Q: The target is a helix-turn-helix domain protein from Eubacteriales, possibly one domain of it: MQRRETAWERVPVVMDLSYAAILLGVSLDRLRKLAQRGEFPAFKVGKLWRVNKTDMLFYIQKQVKTS

The starting design is an antibody Fv: VH: EVKLLESGGGLVQPGGSLKLSCAASGFTFSKFWMNWVRQAPGKGLEWIGEIDPKGTTINYTPSLKDKFIISRDNAKNTLYLQMIKVRSEDTALYYCVRFDEDLEALDSWGQGTLVTVSA VL: QAVVTQESALTTSPGETVTLTCRSSTGTAGNGYVANWVQEKPDHLFTGLIGGSTSRIPGVPARFSGSLIGDKAALTITGAQTEDEAIYFCALVDVKVSVFGGGTKLTVL

Computed backbone of the complex, before any changes:
């Protein structure tokens, strides 16, 4: 993750999957496979994966509660 | 062994038309988005446009929209670029490029075919 | 439409680490664009290096890596080799439009 700008206010409302992977600290390949299996809240627009900031927050909260 | 082989380039007069082809092999052509990219002599790369696997969605660089028609024939594993009313600034190498949705990558490039527009 | 800016030229030496950058006039890395990196060698030989902003394309040497740094996409060559002397283009890929940068000429002395 880029050290300079990790404040949550600066996270885009809609982000690409590579940015989401950085924020979660996981490999892009792993996150893509989760998205393809419906296990991560990403959606396709044409040929590209996108992630809503709100869905990211919900996903993170869900992972904490199940651990 | 993904292979992309462009053809159909050559000399054309201003105002003329030309149709370029790209023969694809080594992969399931009908599963991939395909792109055309060009490079004028001594210049960088310019994205022309793309076409989806089924051939139903076609996107172009906005300033180039009326100059080109992208199409594909999945039965022949061939991508096409129709050039309309060519001008001298259309002189370039024209490249066929595959887009891999898994990598989100322009991963395979052809060797290009040269179009020369001269009066 | 968006302008994609790259360094025009960079010089490095064998064994050094060099980073090339790519910036959009209308957006930031991770906010609408996916970065690609492509290598051009003589004569007009194009090889894809990086897609998805950070994913190395299979067959590309491990010394090539893609990253997002601030509002830019970056290509890092860790331990540059003389055969890495080439022109490097970035493309910022969006849903309906892709835009190439002007290319960076990398010289390895």
């Amino acid at each position: 993750m880029q050290r300079r700008e990790t404040a949550w206010e600066r996270v885009p409302v809609v982000m690409d999957l590579s940015y989401a992977a950085i924020l979660l600290g996981v490999s892009l390949d792993r996150l893509r496979k989760l998205a393809q299996r419906g296990e991560f809240p990403a959606f396709k627009v044409g040929k590209l994966w996108r992630v809503n900031k709100t869905d990211m927050l919900f996903y993170i909260q869900k992972q904490v509660k199940t651990s | 062994e993904v292979k992309l082989l462009e053809s159909g380039g050559g000399l054309v007069q201003p105002g003329g038309s030309l149709k370029l082809s790209c023969a694809a092999s080594g992969f399931t052509f009908s599963k991939f988005w395909m792109n055309w990219v060009r490079q004028a002599p001594g210049k960088g790369l310019e994205w022309i446009g793309e076409i989806d696997p089924k051939g139903t969605t076609i996107n172009y660089t906005p300033s180039l929209k009326d100059k080109f028609i992208i199409s594909r024939d999945n039965a022949k594993n061939t991508l096409y670029l129709q050039m309309i009313k060519v001008r001298s600034e259309d002189t370039a190498l024209y490249y066929c490029v595959r887009f891999d949705e898994d990598l989100e990558a322009l991963d395979s490039w052809g060797q290009g075919t040269l179009v020369t527009v001269s009066a | 439409q968006a302008v994609v800016t790259q360094e025009s030229a960079l010089t490095t030496s064998p064994g050094e680490t060099v980073t090339l950058t790519c910036r959009s006039s209308t957006g930031t890395a991770g906010n609408g664009y996916v970065a690609n990196w492509v290598q051009e060698k003589p004569d007009h030989l194009f090889t894809g290096l990086i897609g998805g902003s950070t994913s190395r394309i299979p067959g590309v040497p491990a010394r090539f890596s893609g990253s997002l740094i601030g509002d830019k996409a970056a290509l890092t060559i860790t331990g540059a080799q003389t055969e890495d002397e080439a022109i490097y283009f970035c493309a910022l890929v969006d849903v309906k439009v892709s835009v190439f940068g002007g290319g960076t000429k990398l010289t390895v002395l």

How does it sit on the target?

A: Every pose and outcome here comes from structure prediction rather than measurement. H: and L: mark the heavy and light chains, each numbered sequentially; unprefixed residues are the target's.

H:Trp33, H:Phe99 and H:Glu101 gather around Lys47, which forms a salt bridge with H:Glu50. CDR-H3 also reaches Lys44, Leu48 and Trp49 on the target's strands, and helical Arg32 and Gln36. CDR-L1 lies along Pro12 and Asp16, while CDR-L3 meets Val45, Lys47, Leu48 and Arg50.

Q: What comes of L:Thr54 to Ile in CDR-L2 with L:Asp94 to Leu in CDR-L3?

A: Predicted affinity is about unchanged, so the starting design remains the current lead. Isoleucine settles against Ile22 and Leu28, while leucine gives up the salt bridge to Arg50 but keeps the backbone hydrogen bond to Lys47. The effects may cancel, or both may be small.

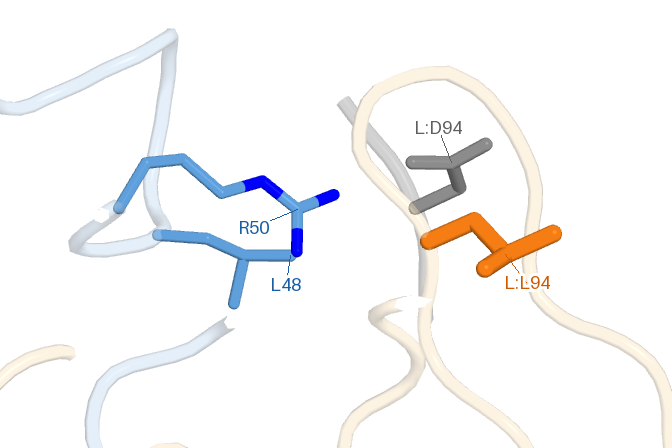
L:Asp94 to Leu beside Leu48 and Arg50, with the old side chain gray, the new one orange and target residues blue. The close-ups each come from a single predicted structure, whose polar contacts are dashed; only those that persist from model to model count as bonds in the text.

Q: And H:Trp33 to Glu, in CDR-H1?

A: This is expected to be a far weaker binder. The indole lies against Gly46 and Lys47, and without it no reliable pose emerges. A small charged side chain probably cannot replace that broad surface.

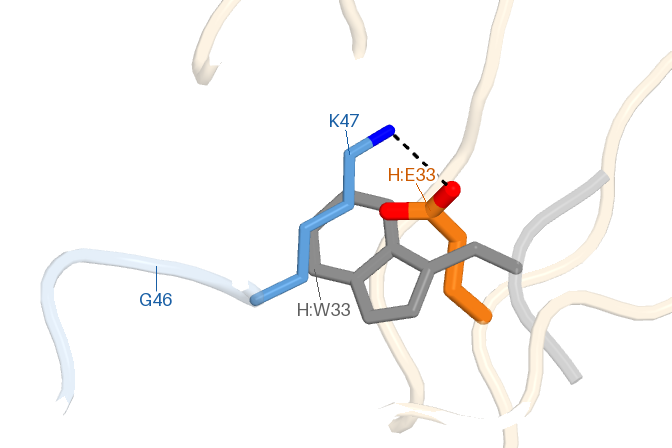
H:Trp33 to Glu beside Gly46 and Lys47.

Q: What about H:Leu103 to Ala, in CDR-H3?

A: The mutation is computed to be neutral and is not kept. Either side chain only grazes Arg32, so there seems little to lose.

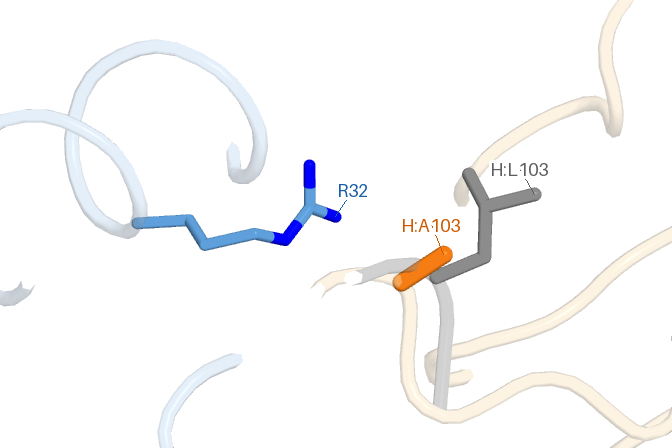
H:Leu103 to Ala near Arg32.

Q: How does L:Thr54 to Glu fare with L:Val97 to Ile?

A: Predicted binding stays level, and the lead stands. Glutamate rests against Leu28, while position L:97 stays off the target. CDR-L1 loses contacts with Pro12 and Asp16 as H:Glu101 gains a backbone bond to Lys44, perhaps an even trade.

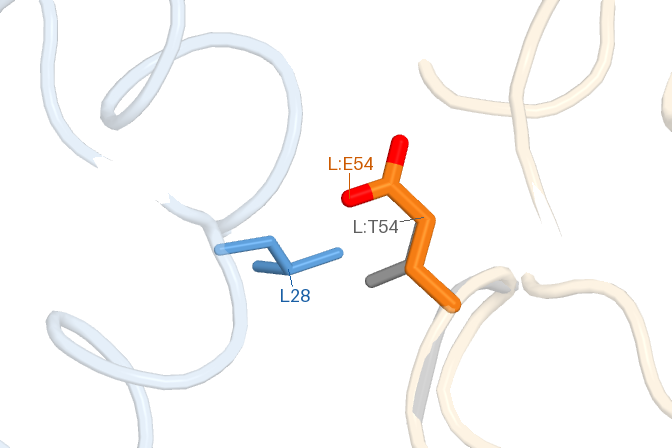
L:Thr54 to Glu near Leu28, with the old binder laid onto the new pose.

Q: And H:Asp102 to Glu with L:Ser55 to Ala?

A: By the model, this is about as likely to bind, so neither is adopted. The longer acid preserves the hydrogen bond to Gln36 and the backbone bond to Arg32. Position L:55 only brushes the target either way.

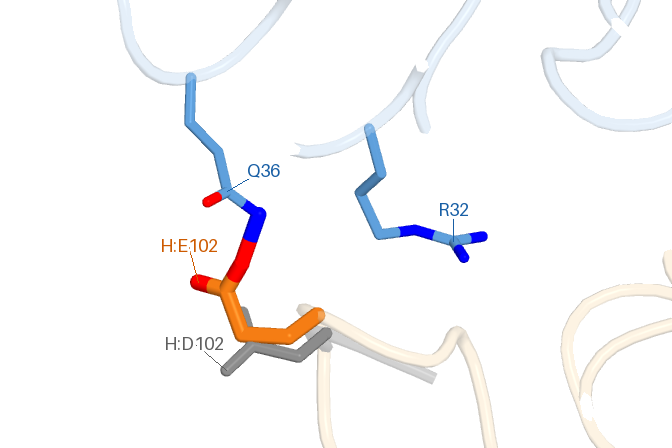
H:Asp102 to Glu beside Arg32 and Gln36.

Q: The next round combines H:Leu103 to Asn, L:Gly30 to Asp and L:Asp94 to Tyr. What happens?

A: Predicted affinity holds steady, and the lead is unchanged. The pose shifts, L:Asp30 lacks glycine's backbone bond to Asp16, and H:Asn103 remains peripheral. The Arg50 salt bridge again disappears without net cost, suggesting it is dispensable.

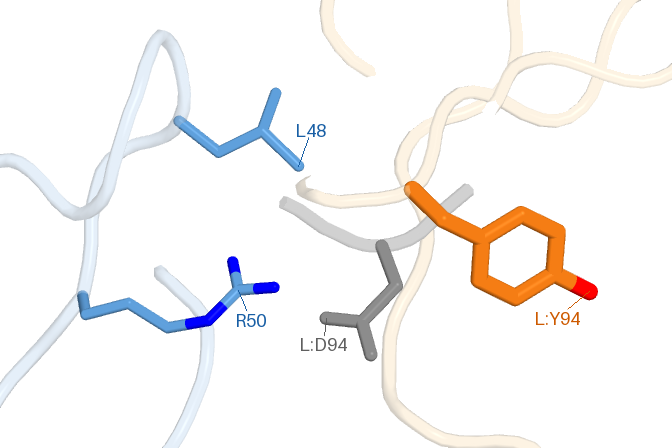
L:Asp94 to Tyr beside Leu48 and Arg50.

Q: What of L:Gly32 to Glu and L:Tyr33 to Asn in CDR-L1, plus L:Ser53 to Tyr in CDR-L2?

A: The set is computed to be unfavorable. Both CDR-L1 positions keep their contacts, but L:Tyr53 leans on Ser18 where serine makes a hydrogen bond. Light-chain packing on Asp16, Ile22 and Leu48 is lost, although H:Glu104 gains a salt bridge to Arg32. Added bulk may unseat the light chain, but no single mutation can be blamed.

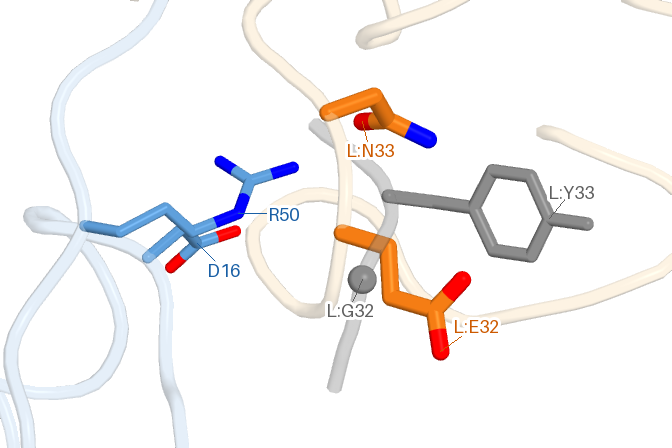
L:Gly32 to Glu and L:Tyr33 to Asn near Asp16 and Arg50.

Q: And H:Glu104 to Thr with L:Val34 to Trp?

A: Predicted affinity decreases. In the lead, the glutamate lies against Leu48 and hydrogen-bonds to the Trp49 backbone, while the valine touches Asp16. The variant cannot be placed with confidence. Threonine may be too short for that bond, or tryptophan too large for the space.

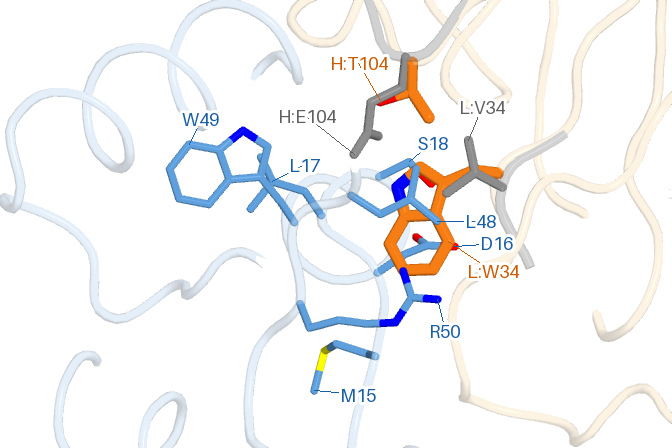
L:Val34 to Trp and H:Glu104 to Thr, laid onto the earlier pose near Asp16, Leu48 and Trp49.

Q: How about L:Tyr33 to His, L:Ile57 to Val and L:Val93 to Ile?

A: Computed binding is much the same, so none is kept. Histidine skims Asp16 as tyrosine does, position L:57 makes no lasting contact, and isoleucine takes over valine's hydrophobic contact with Leu48.

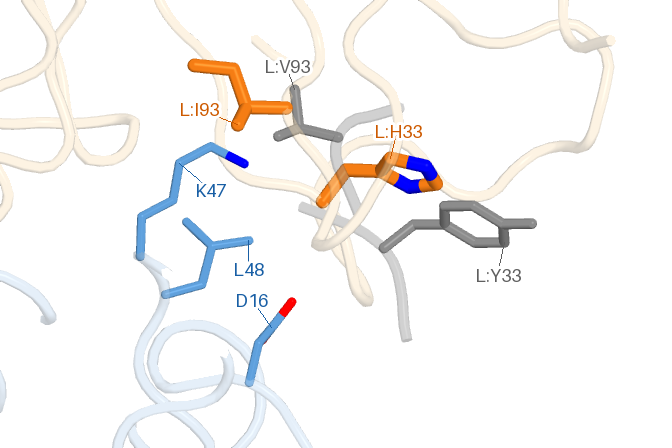
L:Val93 to Ile and L:Tyr33 to His near Asp16, Lys47 and Leu48.

Q: What does H:Glu50 to Arg do, in CDR-H2?

A: By the model, the design is far less likely to bind. The salt bridge to Lys47 loses its acid, and no dependable pose remains. Arginine probably repels and crowds the lysine.

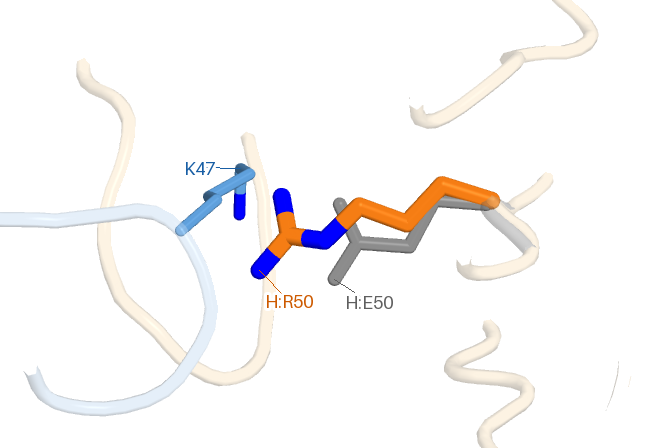
H:Glu50 to Arg, laid onto the earlier pose beside Lys47.

Q: And H:Glu101 to Ser, in CDR-H3?

A: Predicted affinity increases, and this becomes the current lead. Serine trades the Lys44 salt bridge for a backbone hydrogen bond and still touches Lys47. Neighboring H:Asp102 gains packing on Gln36 and a backbone bond to Trp49, though L:Gly32 loses its bond to Arg50. The smaller residue may let the loop fit the strands more closely.

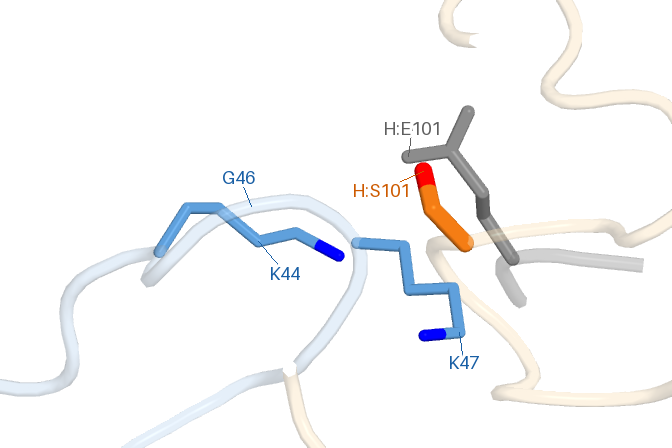
H:Glu101 to Ser beside Lys44, Gly46 and Lys47.

Q: From that lead, what about H:Ser101 to Trp with L:Val93 to Gln?

A: The pair is expected to give a weaker binder and is dropped. Tryptophan adds contacts with Lys44 and Gly46, and glutamine rests on Lys47, while L:Val95 loses a backbone bond to that lysine. With so much gained, the contacts do not readily explain the result.

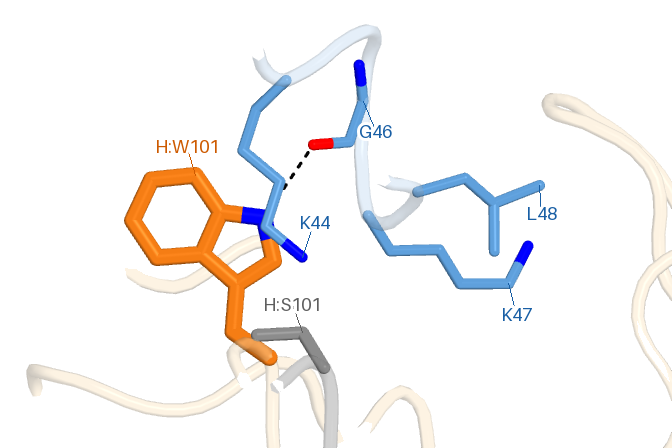
H:Ser101 to Trp beside Lys44, Gly46, Lys47 and Leu48.

Q: And L:Ser55 to Arg, in CDR-L2?

A: It is computed to be unfavorable. In the current lead, this serine hydrogen-bonds to Asp29 and Arg32. Arginine loses those bonds and presses its positive charge against Arg32, so repulsion is a likely cause.

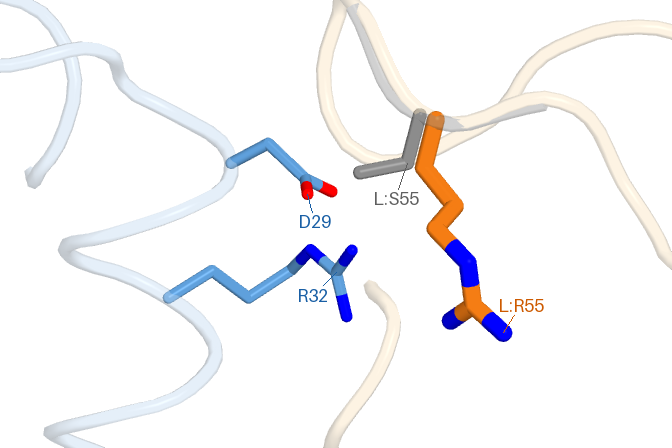
L:Ser55 to Arg near Asp29 and Arg32, with the old binder laid onto the new pose.

Q: What follows from H:Ser101 to Glu, L:Val93 to Ile and L:Asp94 to Tyr?

A: Predicted affinity decreases. The Lys44 salt bridge returns, H:Asp102 loses its backbone bond to Trp49, and tyrosine forfeits the Arg50 bridge. Both light-chain mutations appear in earlier neutral rounds, so suspicion falls on undoing the serine.

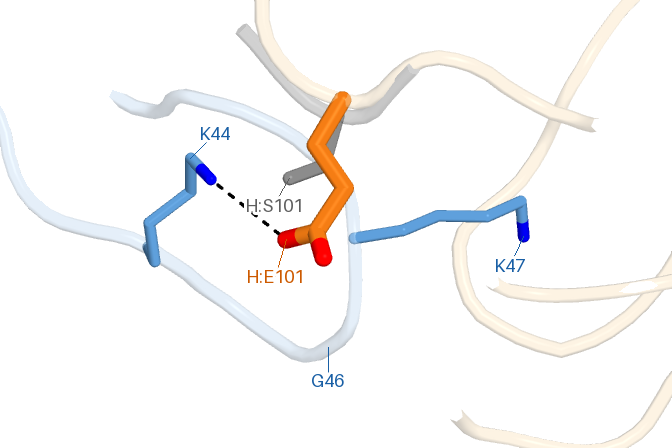
H:Ser101 to Glu beside Lys44, Gly46 and Lys47.

Q: And L:Tyr33 to Gln with L:Asp94 to Ser?

A: This is expected to be a stronger binder, and both join H:Ser101 in the current lead. Glutamine still only grazes Asp16, and serine keeps the backbone bond to Lys47 without the Arg50 bridge. L:Asn31 gains a backbone bond to Asp16, so CDR-L1 may sit better, though the credit cannot be divided.

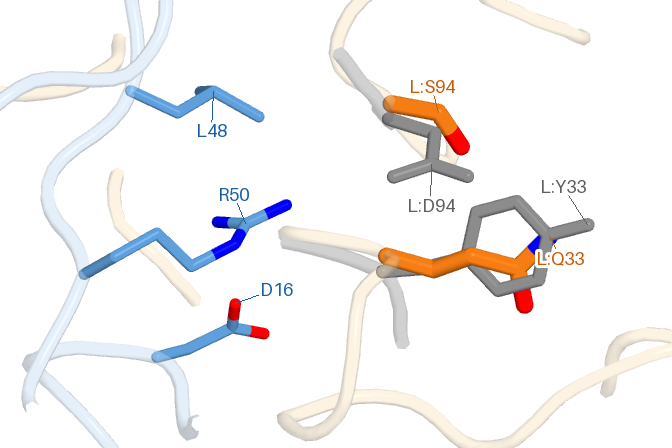
L:Asp94 to Ser and L:Tyr33 to Gln near Asp16, Leu48 and Arg50.

Q: How do H:Trp33 to Asp, H:Ser101 to Ile and H:Leu103 to Glu fare?

A: Predicted affinity falls sharply, and the lead stands. The replaced residues contact Gly46, Lys47, Lys44 and Arg32, and the variant finds no convincing pose. An acid at H:33 echoes the earlier glutamate and may suffice to explain this, although the others could contribute.

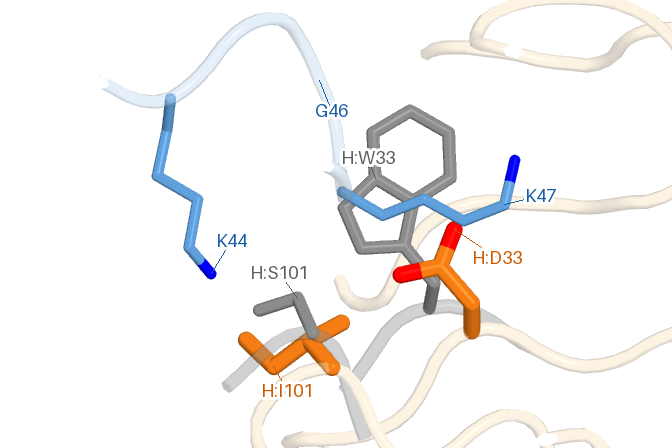
H:Ser101 to Ile and H:Trp33 to Asp near Lys44, Gly46 and Lys47.

Q: What about H:Leu103 to Lys, L:Asn31 to Val and L:Ser94 to Thr?

A: By the model, this is more likely to bind, and all three enter the current lead. Valine keeps the Pro12 and Asp16 contacts and adds Tyr19, plausibly a good match for a nonpolar side chain. Lysine lies against Arg32 as leucine does, and threonine retains the Lys47 backbone bond. L:Gln33 gains a backbone bond to Asp16, and L:Val93 and L:Val95 close onto Leu48. No mutation's share is isolated.

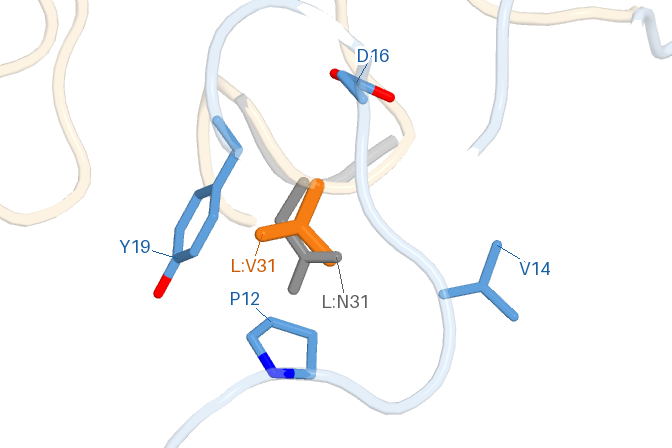
L:Asn31 to Val among Pro12, Val14, Asp16 and Tyr19.

Q: And L:Val93 to Glu, in CDR-L3?

A: It is computed to be neutral and is left out. Glutamate exchanges packing on Leu48 for a salt bridge with Lys47, which gains a hydrogen bond from L:Ser98 but loses the one from L:Thr94. These changes apparently balance.

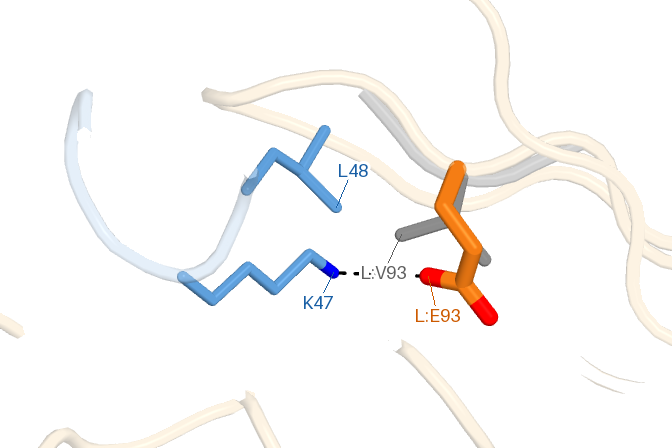
L:Val93 to Glu beside Lys47 and Leu48.

Q: Which design comes out best overall?

A: The one carrying H:Glu101 to Ser, H:Leu103 to Lys, L:Asn31 to Val, L:Tyr33 to Gln and L:Asp94 to Thr. It has a confidently modelled interface and is expected to be a far stronger binder than the start.

Its sequence is: VH: EVKLLESGGGLVQPGGSLKLSCAASGFTFSKFWMNWVRQAPGKGLEWIGEIDPKGTTINYTPSLKDKFIISRDNAKNTLYLQMIKVRSEDTALYYCVRFDSDKEALDSWGQGTLVTVSA VL: QAVVTQESALTTSPGETVTLTCRSSTGTAGVGQVANWVQEKPDHLFTGLIGGSTSRIPGVPARFSGSLIGDKAALTITGAQTEDEAIYFCALVTVKVSVFGGGTKLTVL

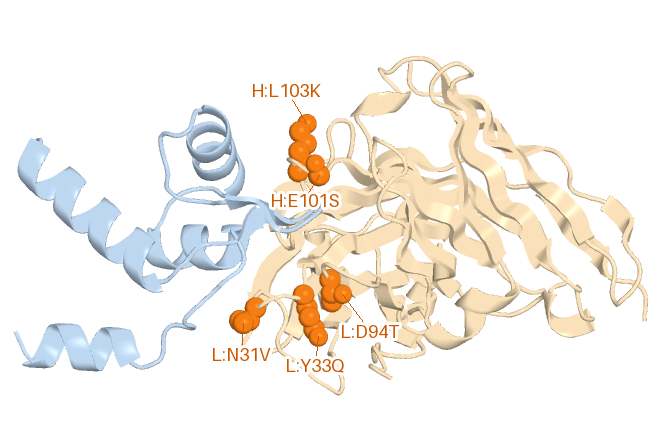
The whole final complex, with the target pale blue, the binder pale orange and side chains that differ from the start as orange spheres.

Q: What does this target want from a binder?

A: The predictions favor enclosing Lys47 with aromatic H:Trp33 and H:Phe99 and acidic H:Glu50. They favor a small serine at H:101, with H:Asp102 and H:Glu104 bonding to Trp49. On the light chain, the preferred design offers CDR-L1 backbone bonds to Asp16 and compact nonpolar side chains to Pro12, Tyr19, Val45 and Leu48. Serine or threonine suits L:94, and salt bridges to Lys44 and Arg50 appear unnecessary.

They disfavor an acid at H:33 and arginine at H:50 or L:55, where it faces a positive charge. Bulky residues at H:101, L:34 and L:53 also look risky, though that evidence comes from combined mutations.